# Tuning a minibinder against a 2'-5' RNA ligase

The surface covered by this binder lies on the 2'-5' RNA ligase from Myroides. It consists of a helix that mixes hydrophobic and charged side chains, several of them glutamates, and a neighbouring stretch that runs from another helix through a loop into a strand.

Target sequence: MIDKYSIVFQPNENLVELVRAMKLELAEEIGWYNSKNSLAHISIVEFKAQVDEISRIHKQITRCSERFKPVTIHFQSFGTYPNGALYLEVDTKSKEILKEYSLQLIEEFQIKLLEKSNDPHLSIARKLDEKKIEKALKLFSTPHITSEITNISLRKFNPIKKQYDIIHSYPLLNLGDNRDKQLELF

The binder is a 64-residue miniprotein with three helices.

Starting sequence: MSDEELEEELAKLAIKAARGELKDEYRKQYKKPPNRDDIVKALVQFGFKYSRANRILDIAERIQ

Here is the predicted structure of the unmutated complex.
């Protein structure tokens, strides 16, 4: 049996609530839009896996999350992509940390990836036309949001709901690098 | 869900997010609860326009 999965940097409850409020504000301005009801996340990868591969993937995520340090992130602008995405842009310093964490997690994967994120971001909306993008950018003032990423989540696609459900959460524990311990043997 | 119910849900979420932000600041620097102006300022920092932030507060006070 092959299922679809996603690994994400998990926004804390406060940021999830804020983004939900922003999505409702946008929906009042432009009506229903794609991803209006999705919960806030910062994507790392999407992939397909068989049930016997999940135990290995779980161990890989656990090893990474245990050594990763919680990350303070700042959102100081909205961004857009030509495909109609509207997002909160992660600050440059934090973006580089999130990219490094993503790379380390992906390097151990032996599974075909459906998609990996090259630009960490927090999506507000997808597939907006140009007029709706213009309205959205006028609706909000420049954001100044500081938040902390303390968890990574493993999510499984639910084909009935057509959305990802969180199946496991992994705290970032800052417990050190096992590679450093191996070097100490010399 | 009616337009009124959506506005009330939006207000509850936004206020809860603002209070969560201010509770962390309160623990570090201050020992008093946030007032209306503190919450409005937090909402504006999040990216809500000032007039909208005040409307959000008006809705929240009405349903309290």
């Amino acid at each position: 049996m092959i299922d679809k999965y996603s690994i994400v940097f998990q926004p804390n409850e406060n940021l999830v609530e804020l983004v939900r409020a922003m999505k409702l504000e946008l929906a009042e301005e432009i009506g229903w839009y794609n991803s209006k009801n999705s919960l806030a996340h910062i994507s790392i990868v999407e992939f397909k896996a068989q049930v016997d591969e999940i135990s290995r993937i779980h161990k890989q995520i656990t090893r990474c999350s245990e050594r990763f340090k919680p990350v303070t992130i700042h959102f100081q602008s909205f961004g857009t992509y030509p495909n109609g995405a509207l997002y909160l842009e992660v600050d440059t310093k934090s973006k580089e940390i999130l990219k490094e964490y993503s790379l380390q997690l992906i390097e151990e994967f032996q599974i075909k990836l459906l998609e990996k994120s090259n630009d960490p971001h927090l999506s507000i909306a997808r597939k907006l036309d140009e007029k709706k993008i213009e309205k959205a950018l006028k609706l909000f003032s420049t954001p100044h949001i500081t938040s902390e990423i303390t968890n990574i989540s493993l999510r499984k696609f639910n084909p009935i709901k057509k959305q990802y459900d969180i199946i496991h959460s992994y705290p970032l524990l800052n417990l050190g690098d096992n590679r450093d311990k191996q070097l100490e043997l010399f | 869900m009616s337009d009124e119910e959506l506005e009330e849900e939006l207000a509850k979420l936004a206020i809860k997010a603002a209070r969560g932000e201010l509770k962390d600041e309160y623990r570090k620097q201050y020992k008093k609860p946030p007032n209306r102006d503190d919450i409005v300022k937090a909402l504006v920092q999040f990216g809500f326009k000032y007039s909208r932030a005040n409307r959000i507060l008006d809705i929240a006070e009405r349903i309290q």

Each step makes one or two substitutions in the template, the best design so far. All structures and changes in binding described here are computed, and none is measured.

## Step 1: L10K

Leu10, in the binder's first helix, rests against the target's Ala21, Leu24 and Glu25. If L10K were made, predicted binding would be severely compromised. The lysine forms salt bridges with target Glu25 and Glu28 but leaves Ala21, and binder Glu7 and Glu9 lose their packing. The new charge pairs apparently cannot replace a hydrophobic fit.

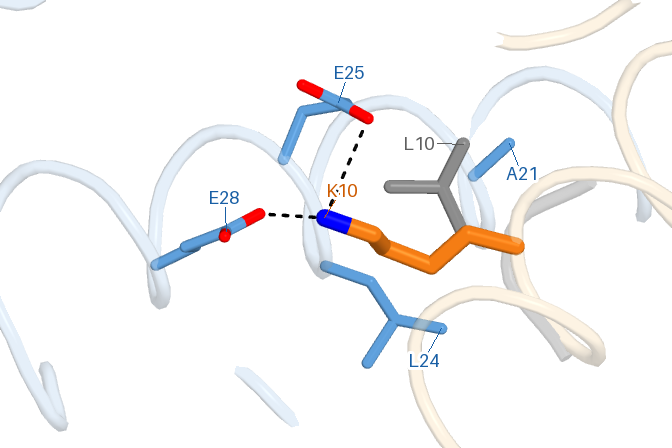
L10K, with the old side chain gray, the new one orange, and target Ala21, Leu24, Glu25 and Glu28 blue. Here and below, any dashes link polar atoms that lie close in one sampled model; the text follows the consensus of the predictions, so the two can differ.

## Step 2: E9L/F46I

Binder Glu9 touches target Leu24, while Phe46, in the second helix, touches target Leu18. With E9L/F46I, computed binding comes out far weaker than for the template. The variant cannot be placed reliably on the target, so no contacts show which substitution is responsible.

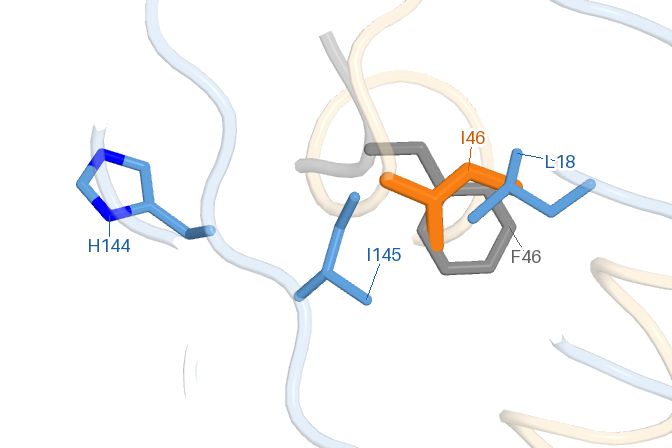
F46I laid onto the template's pose, near target Leu18, His144 and Ile145.

## Step 3: K16S/G47H

Binder Lys16 forms salt bridges with target Glu13 and Glu17. Gly47, in a binder loop, shares a backbone hydrogen bond with target Ser141. Per the model, K16S/G47H probably impairs recognition greatly.

His47 keeps the backbone bond and adds contacts with target Met22, Glu25, Phe140 and Pro143, but neighbouring Phe48 loses target Ala21 and Met22. Ser16 offers only a hydrogen bond to Glu17. The cost could lie in the lost salt bridges, the disturbed phenylalanine, or both.

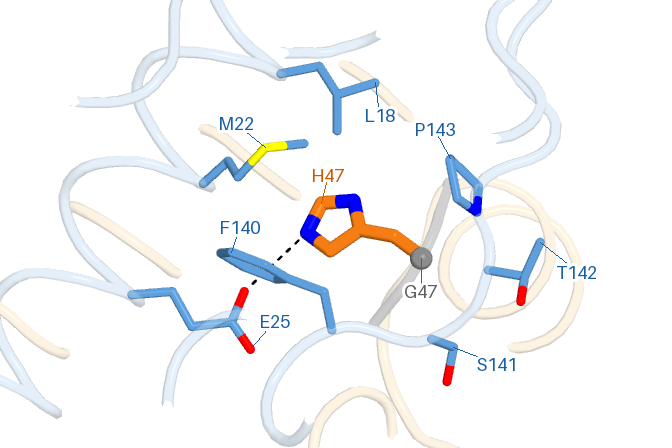
G47H among target Leu18, Met22, Glu25, Phe140, Ser141, Thr142 and Pro143.

## Step 4: L13V/G47Y

Binder Leu13 lies across target Glu17, Arg20 and Ala21, and Gly47 bonds to target Ser141. Next to the template, the L13V/G47Y variant is predicted to bind far worse. No dependable complex emerges. Valine is a poor helix former and tyrosine may crowd the loop, but the two effects cannot be separated.

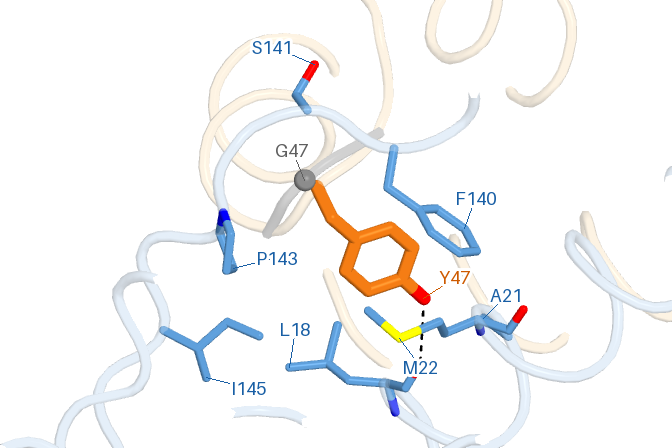
G47Y with target Leu18, Ala21, Met22, Phe140, Ser141, Pro143 and Ile145.

## Step 5: K49L

K49L replaces a binder loop lysine that hydrogen-bonds to the backbone of target Lys138. The result is expected to be a much looser binder than the template. Its position on the target is uncertain, but leucine's side chain cannot donate that hydrogen bond, which may help anchor the loop.

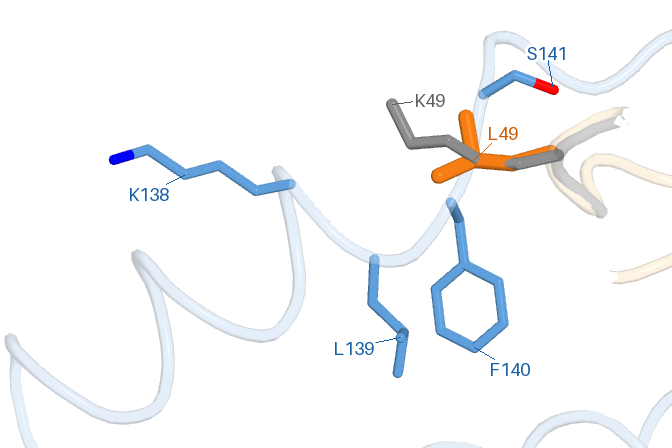
K49L beside target Lys138, Leu139, Phe140 and Ser141.

## Step 6: K16L

Here binder Lys16, the partner of target Glu13 and Glu17, changes alone. If K16L were made, modelled binding would suffer badly. Leucine still touches Glu17, but both salt bridges vanish, and a backbone hydrogen bond to target Asn14 shifts from binder Ala17 to Gly20. This acidic patch seems to favor a positive charge.

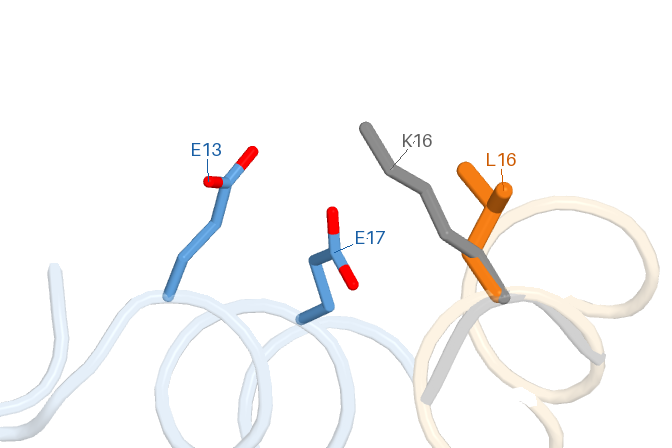
K16L opposite target Glu13 and Glu17.

## Step 7: Q45K

Gln45, in the binder's second helix, pairs backbone to backbone with target His144. With Q45K, predicted binding comes out much weaker, and the model settles on no trustworthy arrangement. Lysine could in principle make the same backbone bond, so that contact does not explain the loss.

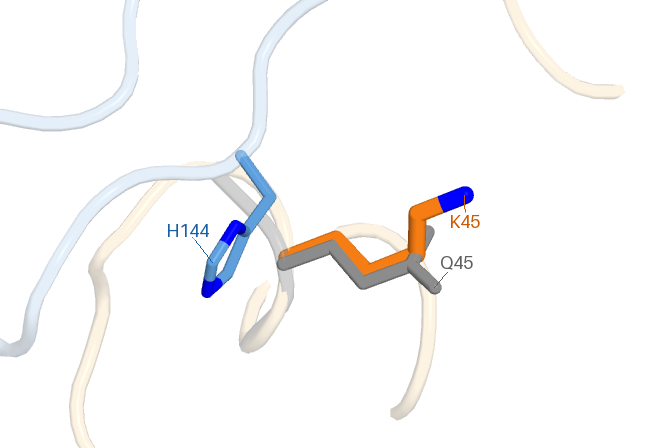
Q45K next to target His144.

## Step 8: L10F/L13Q

Together, binder Leu10 and Leu13 cover target Glu17, Arg20, Ala21, Leu24 and Glu25. The model suggests that L10F/L13Q sharply impairs recognition. It gives no reliable bound structure. Extra bulk at position 10 or extra polarity at 13 could each spoil the fit between the helices.

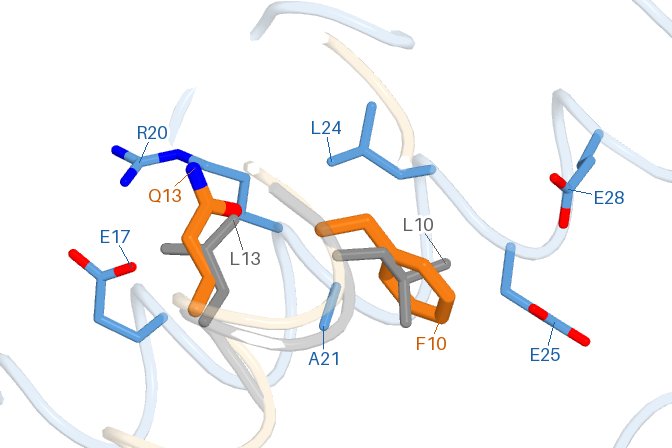
L10F/L13Q facing target Glu17, Arg20, Ala21, Leu24, Glu25 and Glu28.

## Step 9: K16A/G47A

Binder Lys16 pairs with target Glu13 and Glu17, and Gly47 with target Ser141. Compared with the template, the K16A/G47A variant is computed to bind far worse. Its placement is unresolved. Given step 6, losing the lysine may be enough, so this says little about alanine in the loop.

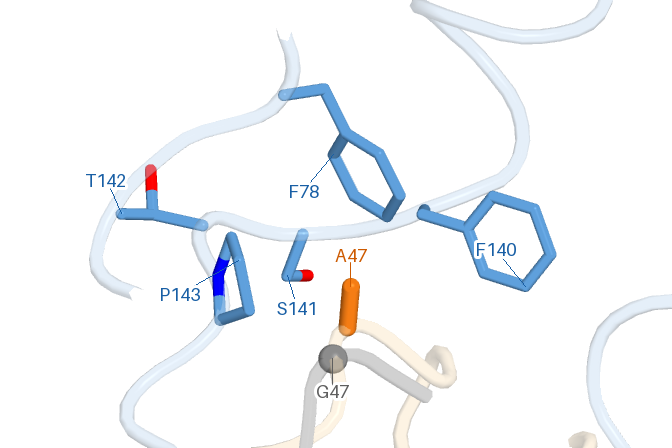
G47A laid onto the template's pose, with target Phe78, Phe140, Ser141, Thr142 and Pro143.

## Step 10: E7Q/E21D

Binder Glu7 sits against the like-charged target Glu28, while binder Glu21 only grazes target Asn14 and Thr146. E7Q/E21D gives a binder predicted to be about as tight as the template. Gln7 hydrogen-bonds to Glu28, and Asp21 stays peripheral. Relieving the repulsion seems to matter little, and the starting design remains the template.

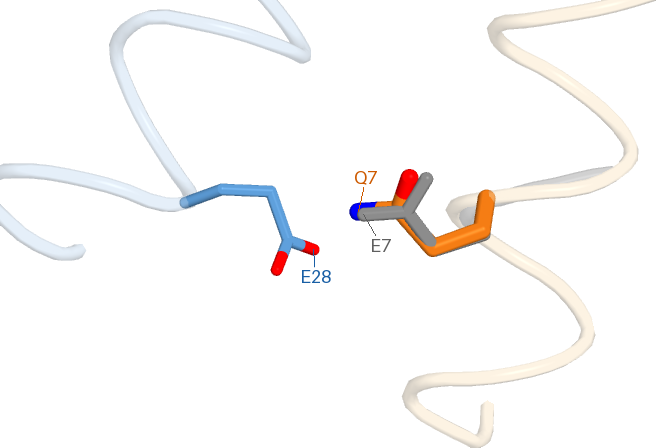
E7Q beside target Glu28.

## Step 11: L13A

Binder Leu13 contacts target Glu17, Arg20 and Ala21. If L13A were made, binding would be expected to improve. Ala13 keeps only the Ala21 contact, and binder Glu9 leaves target Leu24, but binder Leu6 now reaches target Leu24 and Glu28. A small, helix-friendly side chain may let the whole helix settle more comfortably. This variant becomes the template.

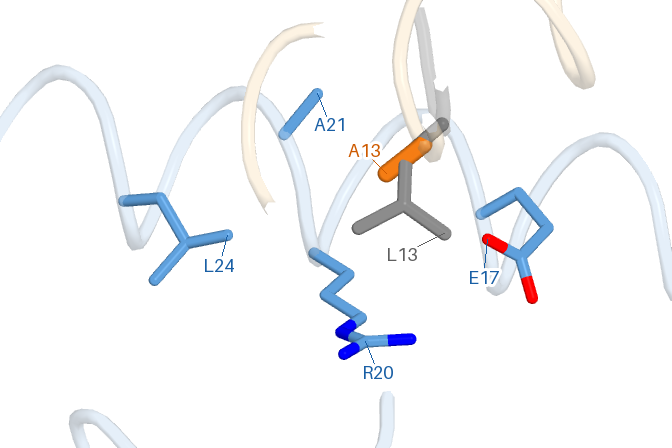
L13A against target Glu17, Arg20, Ala21 and Leu24.

## Step 12: L10S/F46D

In the new template, Leu10 touches target Leu24 and Glu25, and Phe46 touches target Leu18. With L10S/F46D, modelled binding comes out far weaker. Ser10 hydrogen-bonds to target Glu25 and the backbone of Ala21, while Asp46 stays against Leu18. These bonds probably cannot repay the loss of two hydrophobic side chains, especially with a charge placed beside a leucine.

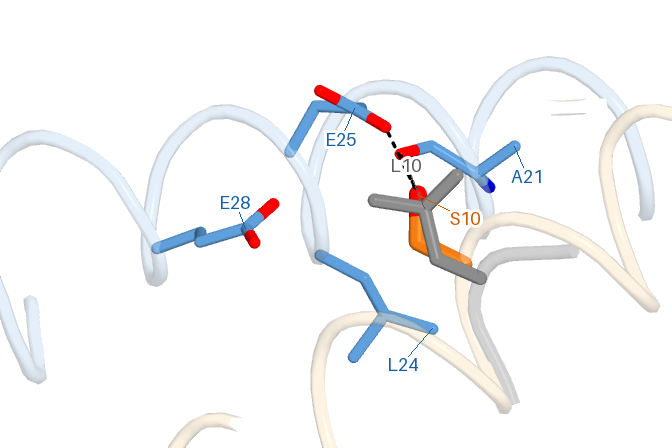
L10S with target Ala21, Leu24, Glu25 and Glu28.

## Step 13: I15M/R52T

Binder Ile15 has no consistent target contact. Arg52, in the third helix, forms salt bridges with target Glu25 and Glu28. Per the model, I15M/R52T probably enhances recognition.

Thr52 touches and hydrogen-bonds to Glu25, and binder Arg55 takes over the bridge to Glu28. Binder Leu10 regains target Ala21, and Phe48 adds target Leu18. Met15 stays off the interface, so closer seating around the shorter threonine is a plausible cause, though neither substitution is tested alone. Both are carried forward.

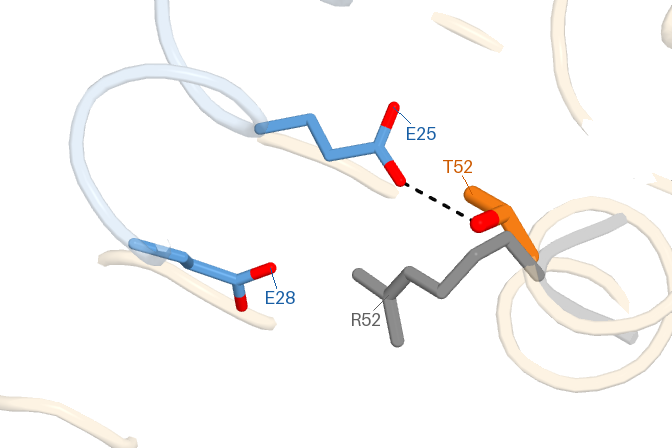
R52T near target Glu25 and Glu28.

## Step 14: L10S/F46D

This pair returns on the updated template, where Leu10 meets target Ala21, Leu24 and Glu25, and Phe46 meets target Leu18. Next to that template, the L10S/F46D variant is predicted to bind far worse. This time no credible complex forms, again suggesting a need for hydrophobic packing.

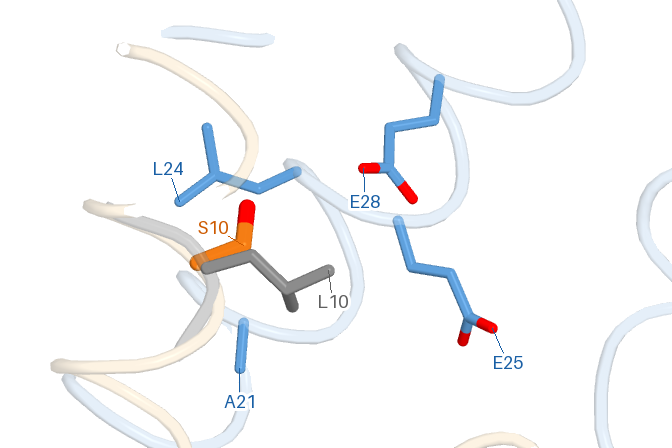
L10S laid onto the template's pose, by target Ala21, Leu24, Glu25 and Glu28.

## Step 15: Q45N/I63L

Binder Gln45 now leans on target His144 as well as bonding to its backbone, while Ile63 makes no lasting contact. Q45N/I63L yields a binder computed to be about as tight as the template, which is kept. Asn45 loses the packing but preserves the backbone bond, so that packing looks dispensable. Leu63 also stays clear of the target.

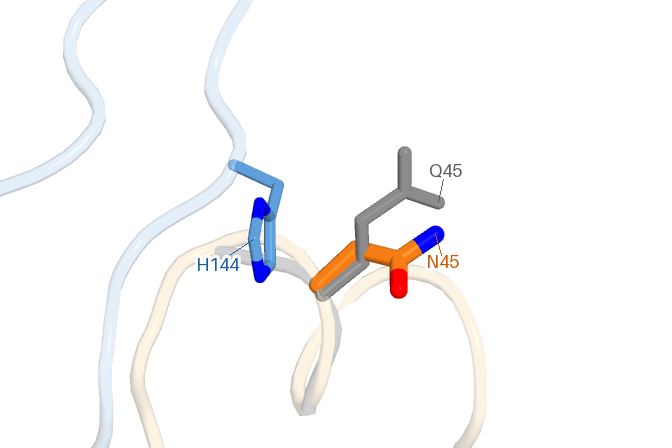
Q45N alongside target His144.

## Step 16: L10S

Now Leu10, which covers target Ala21, Leu24 and Glu25, changes while binder Phe46 stays. If L10S were made, predicted binding would be compromised. Ser10 touches Leu24 and hydrogen-bonds to Glu25, but it loses Ala21, and binder Thr52 lets go of Glu25. The drop is smaller than in step 14, which implies that F46D adds damage of its own.

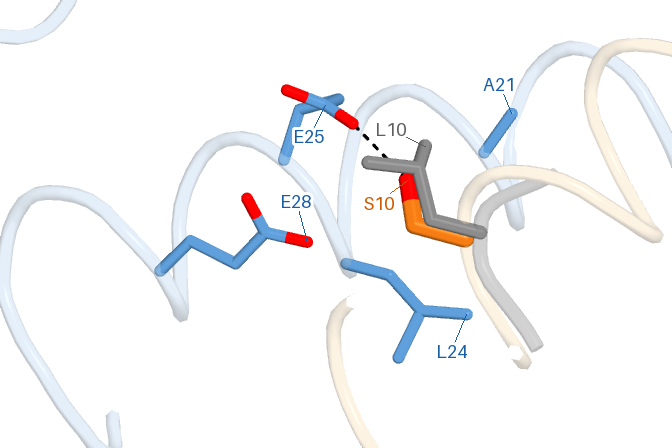
L10S facing target Ala21, Leu24, Glu25 and Glu28.

## Step 17: L6M/K41R

Binder Leu6 rests on target Leu24 and Glu28, and Lys41 has no regular target partner. With L6M/K41R, computed binding comes out about equal, and the template stands. Met6 moves to target Ala27, binder Leu10 loses target Ala21, and Arg41 stays unengaged. This edge of the interface appears to tolerate some rearrangement.

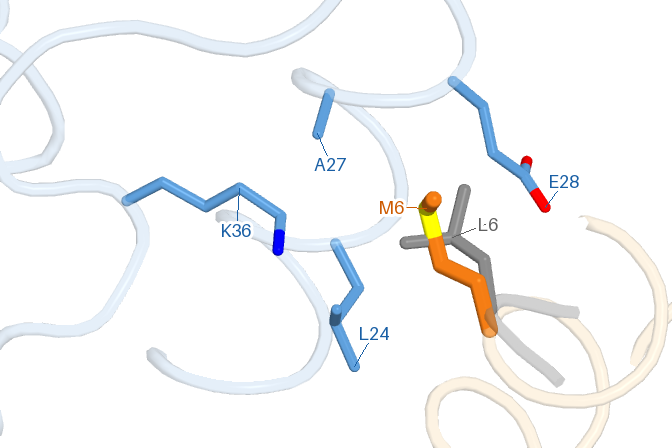
L6M near target Leu24, Ala27, Glu28 and Lys36.

## Step 18: A13L

Binder Ala13 now touches target Arg20 and Ala21, and A13L restores the original leucine. Per the model, this probably impairs recognition. Leu13 recovers target Glu17 and binder Glu9 returns to target Leu24, but Leu10 loses Ala21. As step 11 suggests, the larger side chain may make more contact locally while worsening the fit nearby.

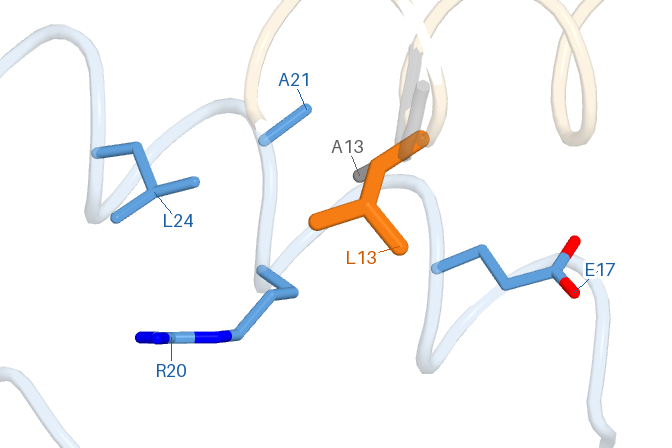
A13L against target Glu17, Arg20, Ala21 and Leu24.

## What this target wants from a binder

The best design is the template from step 13, carrying L13A/I15M/R52T. It is predicted to bind far better than the starting design, and its interface is modelled with confidence.

Final sequence: MSDEELEEELAKAAMKAARGELKDEYRKQYKKPPNRDDIVKALVQFGFKYSTANRILDIAERIQ

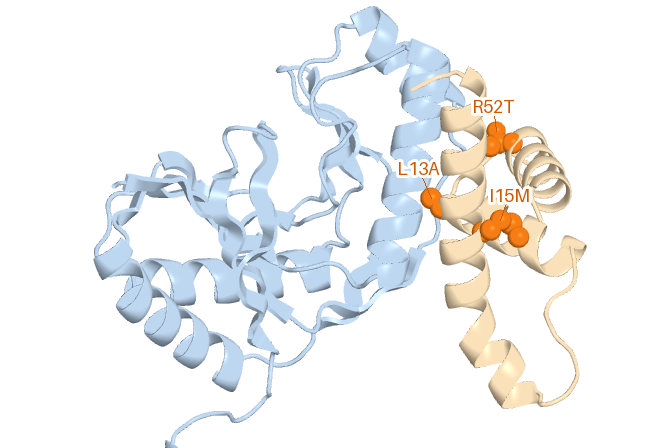
The final complex, with the target pale blue, the binder pale orange, and the side chains changed by L13A/I15M/R52T as orange spheres.

The predictions favor a hydrophobic centre. Binder Leu10 covers target Ala21, Leu24 and Glu25, Phe46 covers target Leu18, and Phe48, never substituted here, spans target Leu18, Ala21, Met22 and Glu25. Beside them, binder position 13 does better with a small alanine than with leucine, while position 6 appears to accept leucine or methionine.

Around that centre, the favored design keeps backbone hydrogen bonds from binder positions 45 and 47 to target His144 and Ser141, with glutamine or asparagine at 45 and glycine at 47. Lysine is preferred over leucine at binder position 49, where it reaches the backbone of target Lys138. The same holds at 16, although in the final model Lys16 touches target Glu17 without its earlier salt bridges. Binder Thr52, introduced together with Met15, meets target Glu25, and Arg55 pairs with target Glu28.

The predictions argue against lysine or serine at binder position 10, aspartate at 46 and lysine at 45. Replacing Gly47 also looks risky, though it is only ever changed alongside another residue. Above all, they disfavor giving up central hydrophobic packing for an extra salt bridge or hydrogen bond.